Researcher: The target is a DUF2507 domain-containing protein, with this sequence: MNKFMTENTEHANEHVYFINQLYRDFLLPTILGDDNAPILYWAGKRIARHYDLANFEDLSDFFAMAEFGKLEKVKERRSSITFELSGQTVEDRLNSDSKEFSLESGMIAEAVQKETERVTESEINILKKEKKVQITAKFN

The starting design is a 66-residue minibinder: NEDGKLLTKEEFKEAIRKTLIEEVGVPEEEVNELFDMIDKSSSDGDTKYSLSGVKILLKFLIFIFN

A model of the two together, with the target as the first chain:
């Protein structure tokens, strides 16, 4: 156990884990059907605005703190940036066949849009064999 | 339909609009962005949302934004 992790951090991880499995991966998709992805994508953009996530470092720090996973920038092109999301939380969700990463995708799209000052949208590609999720932010 | 009260898309939007603006503090322009996304992603006129489902969604949004 990391000396800097407290009992409160352990309980926070349990709550994040519970919310991801029950709400994000089961309850909300069941209730919202086809609207689940766009609603959570919108919610992700609002989270990024609220916390002023404006670049990769902000995203990476927030994702680690909130237990969304380890975020890495793996490819940068003239009009797109590809990120990879990994770590134990991501692995656990993929092992439970989760396909819901629109929340993370929305946060990335908004932060890249703020950084580039260009209209940005993102796309999700699940790499289940590698236990990773790719999110590509495309801007014009 | 015997499944109880289902909401049209417009009833769904109205049910969540007040809560998002007044309780969560979402700017009206951002709520309009959400409604535009919903309009693009679902069929017009079809009722797909229960009132209880809307309440669950709102509780989730309040939780993650606070």

Where do the two meet?

Modeller: On a mostly helical surface of the target. Its Tyr23, Leu27, Leu28, Ile31, Leu32, Ile39, Leu40, Trp42, Ala43 and Ile47 form a hydrophobic patch, with acidic Asp34 and Asp35 at one edge and basic Arg46 and Arg49 at another. The binder's third helix covers much of the patch, while its first and second helices gather around the target's Ile39 and Trp42. Binder Glu30 forms salt bridges with those arginines, and binder Ser41 and Tyr49 hydrogen-bond to the target's Asp35. All structures and binding outcomes here are computed rather than measured.

Researcher: What does Val26→Met/Gly53→Leu/Ile56→Leu do to the binder?

Modeller: Predicted affinity is lower, so the starting design remains the running best. In that design, loop residue Val26 rests against the target's Trp42 and Arg46. On the third helix, Gly53 grazes target Ile31, and Ile56 meets target Leu27 and Ile31. The mutant has no reliable bound arrangement. Leucine may crowd the space that glycine leaves open, but the edits cannot be judged separately.

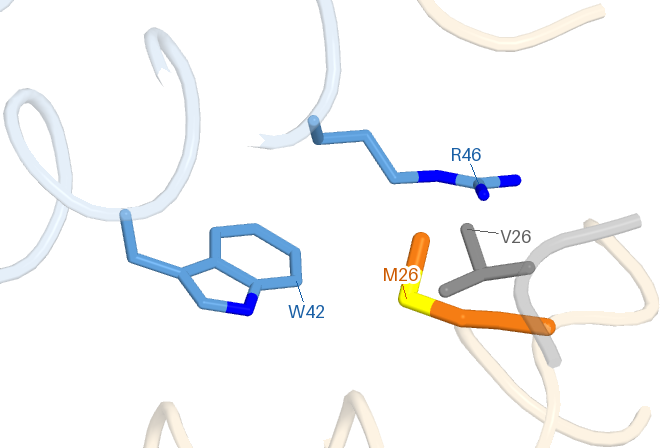
Val26→Met beside target Trp42 and Arg46, with the old side chain in gray, the new one in orange and target residues in blue. Only one of the repeated predictions is pictured each time, with dashes for its possible hydrogen bonds; the discussion ignores those that don't recur across predictions.

Researcher: And Phe60→Tyr?

Modeller: This mutant is predicted to bind more tightly and becomes the running best. Position 60 is on the binder's third helix, and either ring lies against the target's Tyr23, Arg24, Leu28 and Leu40. Tyrosine keeps the aromatic surface and adds a hydroxyl, which might suit a partly polar border. No new hydrogen bond appears, however, so the contacts leave the gain unexplained.

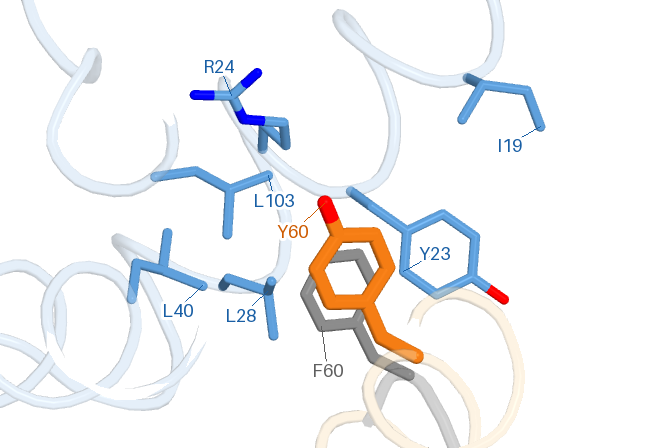
Phe60→Tyr among target residues including Tyr23, Arg24, Leu28 and Leu40.

Researcher: How does Gly25→Gln/Ile64→Leu compare?

Modeller: Predicted affinity is about the same, and neither edit is kept. Binder loop position 25 only skims the target's Arg46, with or without a side chain. On the third helix, Leu64 retains isoleucine's contact with target Ile47 and also reaches target Leu103, while binder Leu61 now meets target Trp42. Extra hydrophobic contact does not always bring a predicted gain.

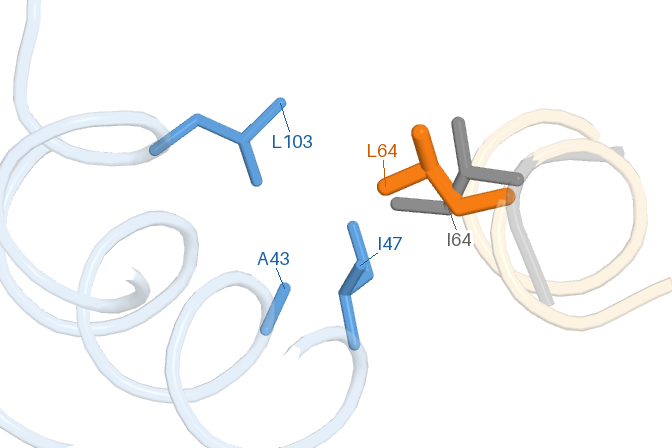
Ile64→Leu with target Ala43, Ile47 and Leu103.

Researcher: What about Val26→Gln/Ile38→Asp/Tyr49→Trp/Ile56→Trp?

Modeller: A large predicted loss, so the running best stands. Beforehand, binder Val26 lies against target Trp42 and Arg46, and Ile38 on the second helix against target Ile39. Binder loop residue Tyr49 touches target Leu32 and hydrogen-bonds to Asp35, while binder Ile56 meets target Tyr23, Leu27 and Ile31. The mutant cannot be placed with confidence. Plausible causes include putting a charge against a hydrophobic residue at 38, losing the hydroxyl at 49 and adding bulk at 56, though none is isolated.

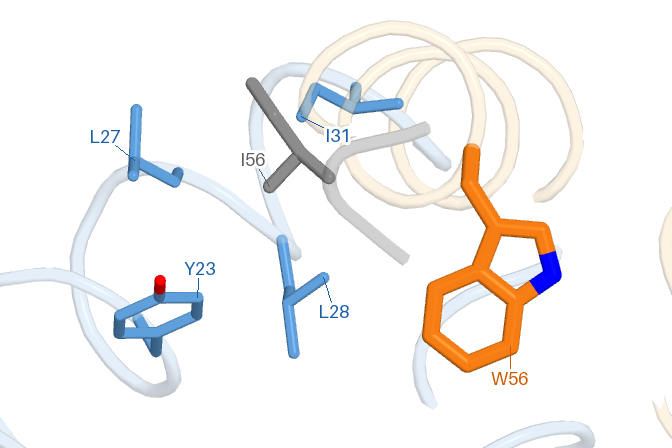
Ile56→Trp, overlaid on the earlier design's pose, with target Tyr23, Leu27, Leu28 and Ile31.

Researcher: What happens with Val24→Leu/Met37→Pro/Gly53→Phe/Tyr60→Phe?

Modeller: It is predicted to bind far more weakly and is set aside. In the running best, Val24 on the first helix brushes target Arg46, Met37 on the second meets target Pro38 and Tyr41, and Gly53 sits close to target Ile31. The edit at 60 undoes the earlier gain beside target Tyr23 and Leu28. No dependable complex emerges, so the reasons are inferred: proline can disrupt a helix because it lacks a backbone amide hydrogen, and phenylalanine may not fit where glycine does.

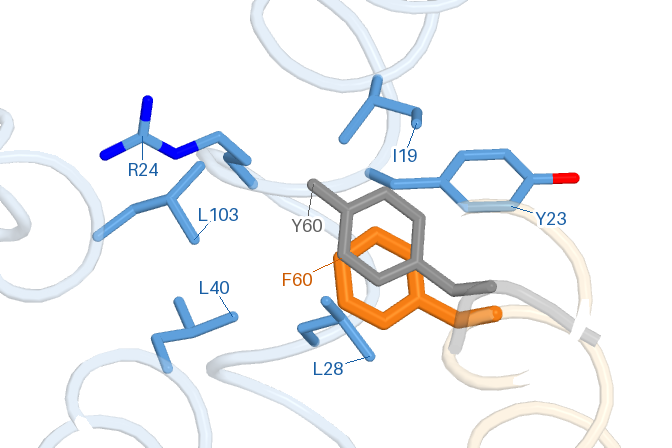
Tyr60→Phe with nearby target residues including Tyr23, Arg24, Leu28 and Leu40.

Researcher: And Val26→Ala/Met37→Leu/Leu57→Phe/Phe65→Leu?

Modeller: Predicted affinity is higher, and all four edits carry forward. Binder Ala26 loses valine's contact with target Trp42 and only grazes Arg46, while binder position 37 trades target Pro38 and Tyr41 for Trp42. On the third helix, Phe57 brings a larger side chain to the same target residues, Leu28, Leu32 and Ile39. Binder Leu65 likewise keeps its target partners, Trp42, Ala43, Arg46 and Ile47, with a smaller one.

Elsewhere in the binder, Val24 settles against target Arg46, Glu30 lies less closely along target Arg49, and Ser41 loses its hydrogen bond to target Asp35. This mutant alone cannot show which edit helps.

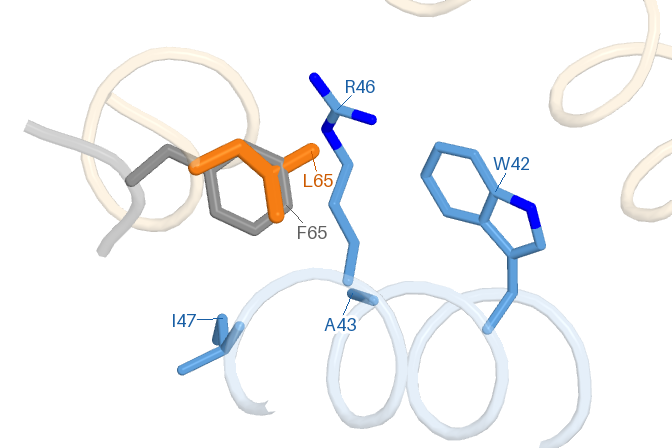
Phe65→Leu with target Trp42, Ala43, Arg46 and Ile47.

Researcher: What does Leu65→Phe do on its own?

Modeller: The reversal is predicted to be damaging, so Leu65 stays. Phenylalanine still reaches the target's Ala43, Arg46 and Ile47 but loses Trp42, and binder Val24 no longer rests on target Arg46. This isolates leucine as the preferred residue of the two in this background, perhaps because a branched aliphatic group fits the space more easily than a rigid ring.

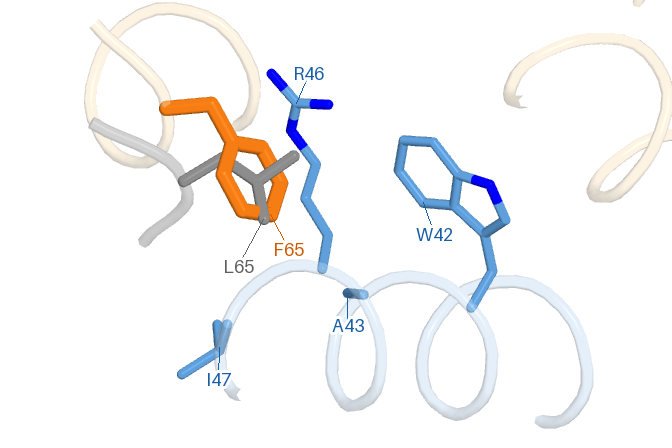
Leu65→Phe with target Trp42, Ala43, Arg46 and Ile47.

Researcher: How about Asp46→Asn?

Modeller: It gives a predicted gain and joins the running best. This binder loop position has no lasting contact with the target as either residue, so the interface offers no direct explanation. Removing a negative charge while keeping nearly the same shape might affect the loop's conformation or longer-range electrostatics.

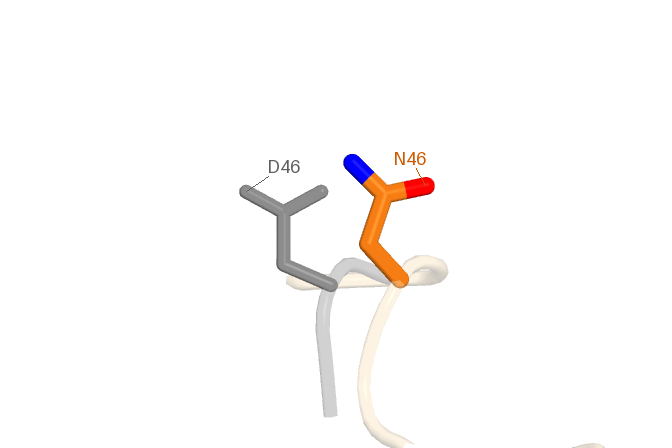
Asp46→Asn on the binder, with no target residue near enough to draw.

Researcher: And Gly4→Asp/Val31→Ile/Lys59→Asn?

Modeller: Together they are predicted to be advantageous, and all are kept. Binder positions 4, in a loop, and 59, on the third helix, have no steady target partner before or after. On the second helix, Val31 lightly touches target Trp42, whereas Ile31 makes no persistent contact. Any benefit is presumably indirect, and it cannot be assigned to one edit.

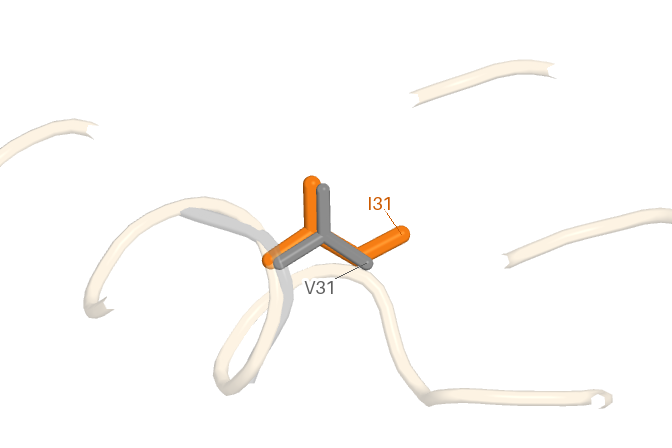
Val31→Ile on the binder, with no target residue within drawing range.

Researcher: What comes of Ala26→Val/Thr47→Arg?

Modeller: The pair is predicted to bind more tightly, making a new running best. Both positions are in binder loops. Where alanine only skims target Arg46, valine again sits against both it and Trp42. Binder Arg47 just reaches target Leu32, whereas threonine has no steady contact. The restored hydrophobic contact could help, as could a positive charge near the target's Asp34 and Asp35, although Arg47 shows no salt bridge.

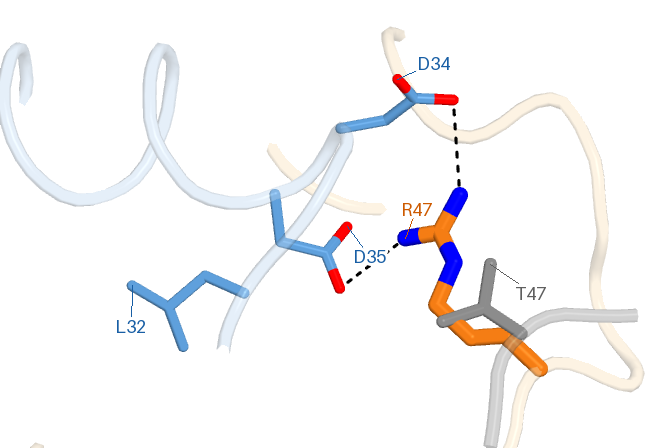
Thr47→Arg with target Leu32, Asp34 and Asp35.

Researcher: What about Ile21→Lys?

Modeller: It is predicted to be tolerated, with little change, and is not carried forward. Neither residue at this position on the binder's first helix engages the target, which may be why such a different side chain matters so little.

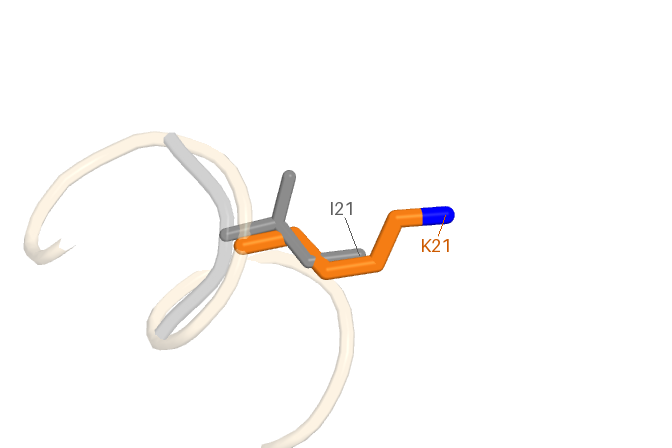
Ile21→Lys on the binder, with no target residue close enough to show.

Researcher: How does Val24→Ile/Val26→Tyr/Tyr49→Glu/Gly53→Glu fare?

Modeller: Predicted affinity is far lower, and the edits are dropped. In the running best, Val24 grazes target Arg46, Val26 nestles against target Trp42 and Arg46, Tyr49 hydrogen-bonds to target Asp35, and Gly53 skims target Ile31. The mutant's placement is too uncertain to read new contacts. Glutamate at 49 could repel the aspartate, glutamate at 53 would bring bulk and charge to a hydrophobic surface, and tyrosine may be too big at 26.

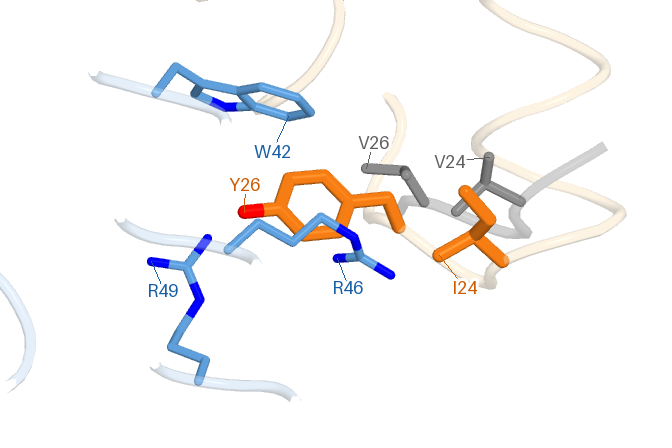
Val26→Tyr and Val24→Ile, overlaid on the earlier design's pose, with target Trp42, Arg46 and Arg49.

Researcher: And Asp3→Glu?

Modeller: Predicted affinity is essentially unchanged, and the binder keeps Asp3. The edit lengthens a loop side chain while preserving its charge, and neither version is in steady contact with the target.

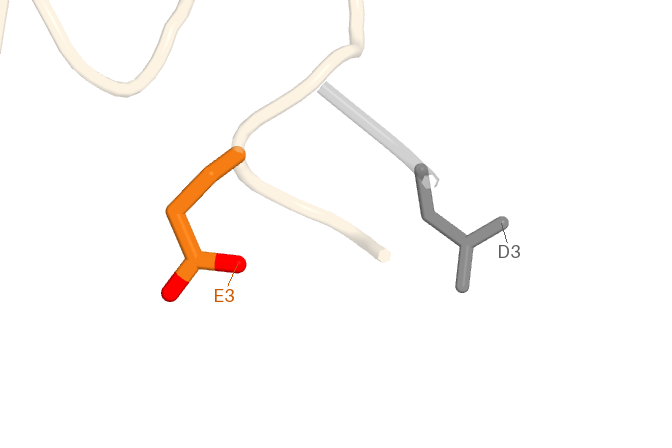
Asp3→Glu, with the old binder overlaid on the new pose and no target residue near enough to draw.

Researcher: What does Glu30→Tyr do?

Modeller: It causes a large predicted loss, so Glu30 remains. From the binder's second helix, glutamate forms salt bridges with the target's Arg46 and Arg49. Tyrosine preserves the backbone hydrogen bond to target Trp42 and leans on Arg46, but its neutral side chain cannot pair with the positive charges. Since this is the only edit, it strongly suggests that charge pairing matters at this edge.

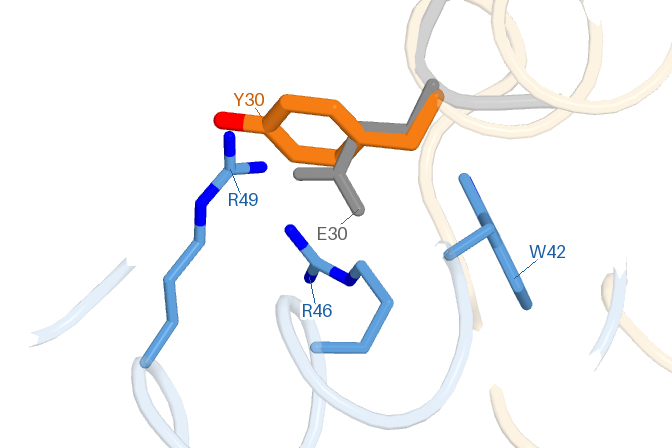
Glu30→Tyr with target Trp42, Arg46 and Arg49.

Researcher: How about Phe57→Leu/Leu65→Trp?

Modeller: This mutant is predicted to bind much more weakly and is not kept. Binder position 57 still meets target Leu28, Leu32 and Ile39. Binder Trp65 retains leucine's target partners and adds a hydrogen bond to the backbone of target Ala43. Meanwhile, binder Tyr60 regains contact with target Arg24, but binder Val26 parts from target Trp42. A bulky ring at 65 may disturb the fit around that tryptophan, consistent with the phenylalanine result, though the smaller residue at 57 could also contribute.

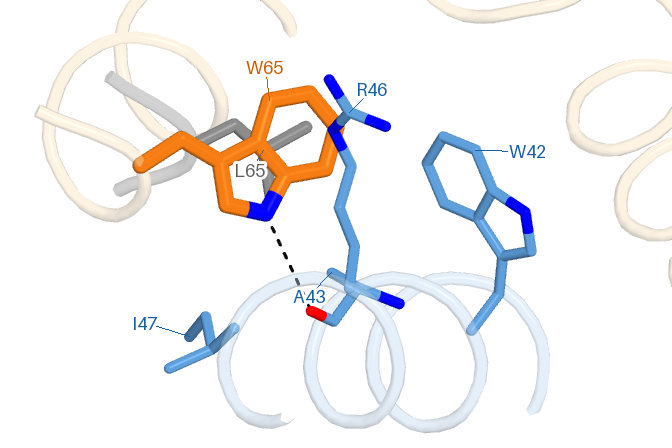
Leu65→Trp with target Trp42, Ala43, Arg46 and Ile47.

Researcher: And Leu37→Tyr/Ile38→Val/Ser42→His/Tyr60→Trp?

Modeller: There is no clear predicted gain or loss, so the running best holds. Binder Tyr37 keeps target Trp42, adds Tyr41 and Glu121, and hydrogen-bonds to the target's Lys45 and Glu121. Binder position 38 shifts from target Ile39 to Pro38, and binder loop position 42 loses its faint touch on target Asp35. Binder Trp60 keeps target Tyr23 and Leu28 and adds Leu40. Elsewhere, binder Glu33 meets target Trp42, while binder Ile64 leaves target Ile47. These changes may offset one another.

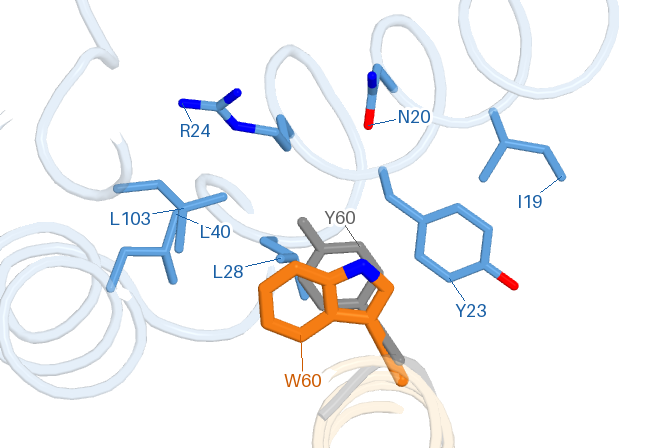
Tyr60→Trp among target residues including Tyr23, Arg24, Leu28 and Leu40.

Researcher: Which design is best overall?

Modeller: The one reached with Ala26→Val/Thr47→Arg: NEDDKLLTKEEFKEAIRKTLIEEVGVPEEEINELFDLIDKSSSDGNRKYSLSGVKIFLNYLIFILN

Its predicted affinity is far higher than the starting design's, and its interface is modelled with confidence. With Val26 restored, it differs from the start by Gly4→Asp/Val31→Ile/Met37→Leu/Asp46→Asn/Thr47→Arg/Leu57→Phe/Lys59→Asn/Phe60→Tyr/Phe65→Leu.

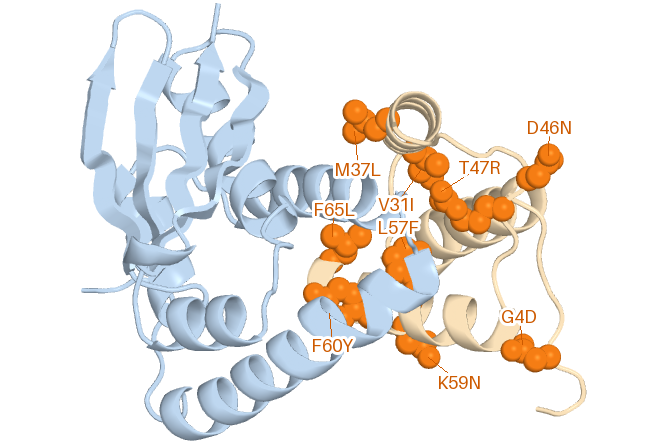
The whole final complex, with the target in pale blue, the binder in pale orange and side chains that differ from the start as orange spheres.

Researcher: So what does this target want from a binder?

Modeller: The predictions favor a closely fitted hydrophobic face with complementary polar edges. On the binder's third helix, they prefer tyrosine to phenylalanine at 60, against target Tyr23 and Leu28, and leucine to phenylalanine at 65, beside target Trp42 and Ile47. Binder Ile56, Phe57 and Ile64 complete that face. Binder Leu20, Val26, Leu34 and Leu37 surround target Trp42, and binder Phe12 and Ile38 cover target Ile39, though their individual contributions are not isolated.

At the basic edge, the predictions favor binder Glu30 opposite target Arg46 and Arg49. At the acidic edge, the final model has binder Lys9 in a salt bridge with target Asp35, binder Tyr49 hydrogen-bonded to the same residue, and binder Ser43 hydrogen-bonded to target Asp34.

They argue against trading the binder's Glu30 for a neutral ring or placing a large aromatic at 65. Replacing Gly53, or introducing proline at 37 or an acid at 38 or 49, also looks risky, though those edits appear only in combinations. Overall, they favor side chains that match the local space and charge over ones that merely touch more of the target.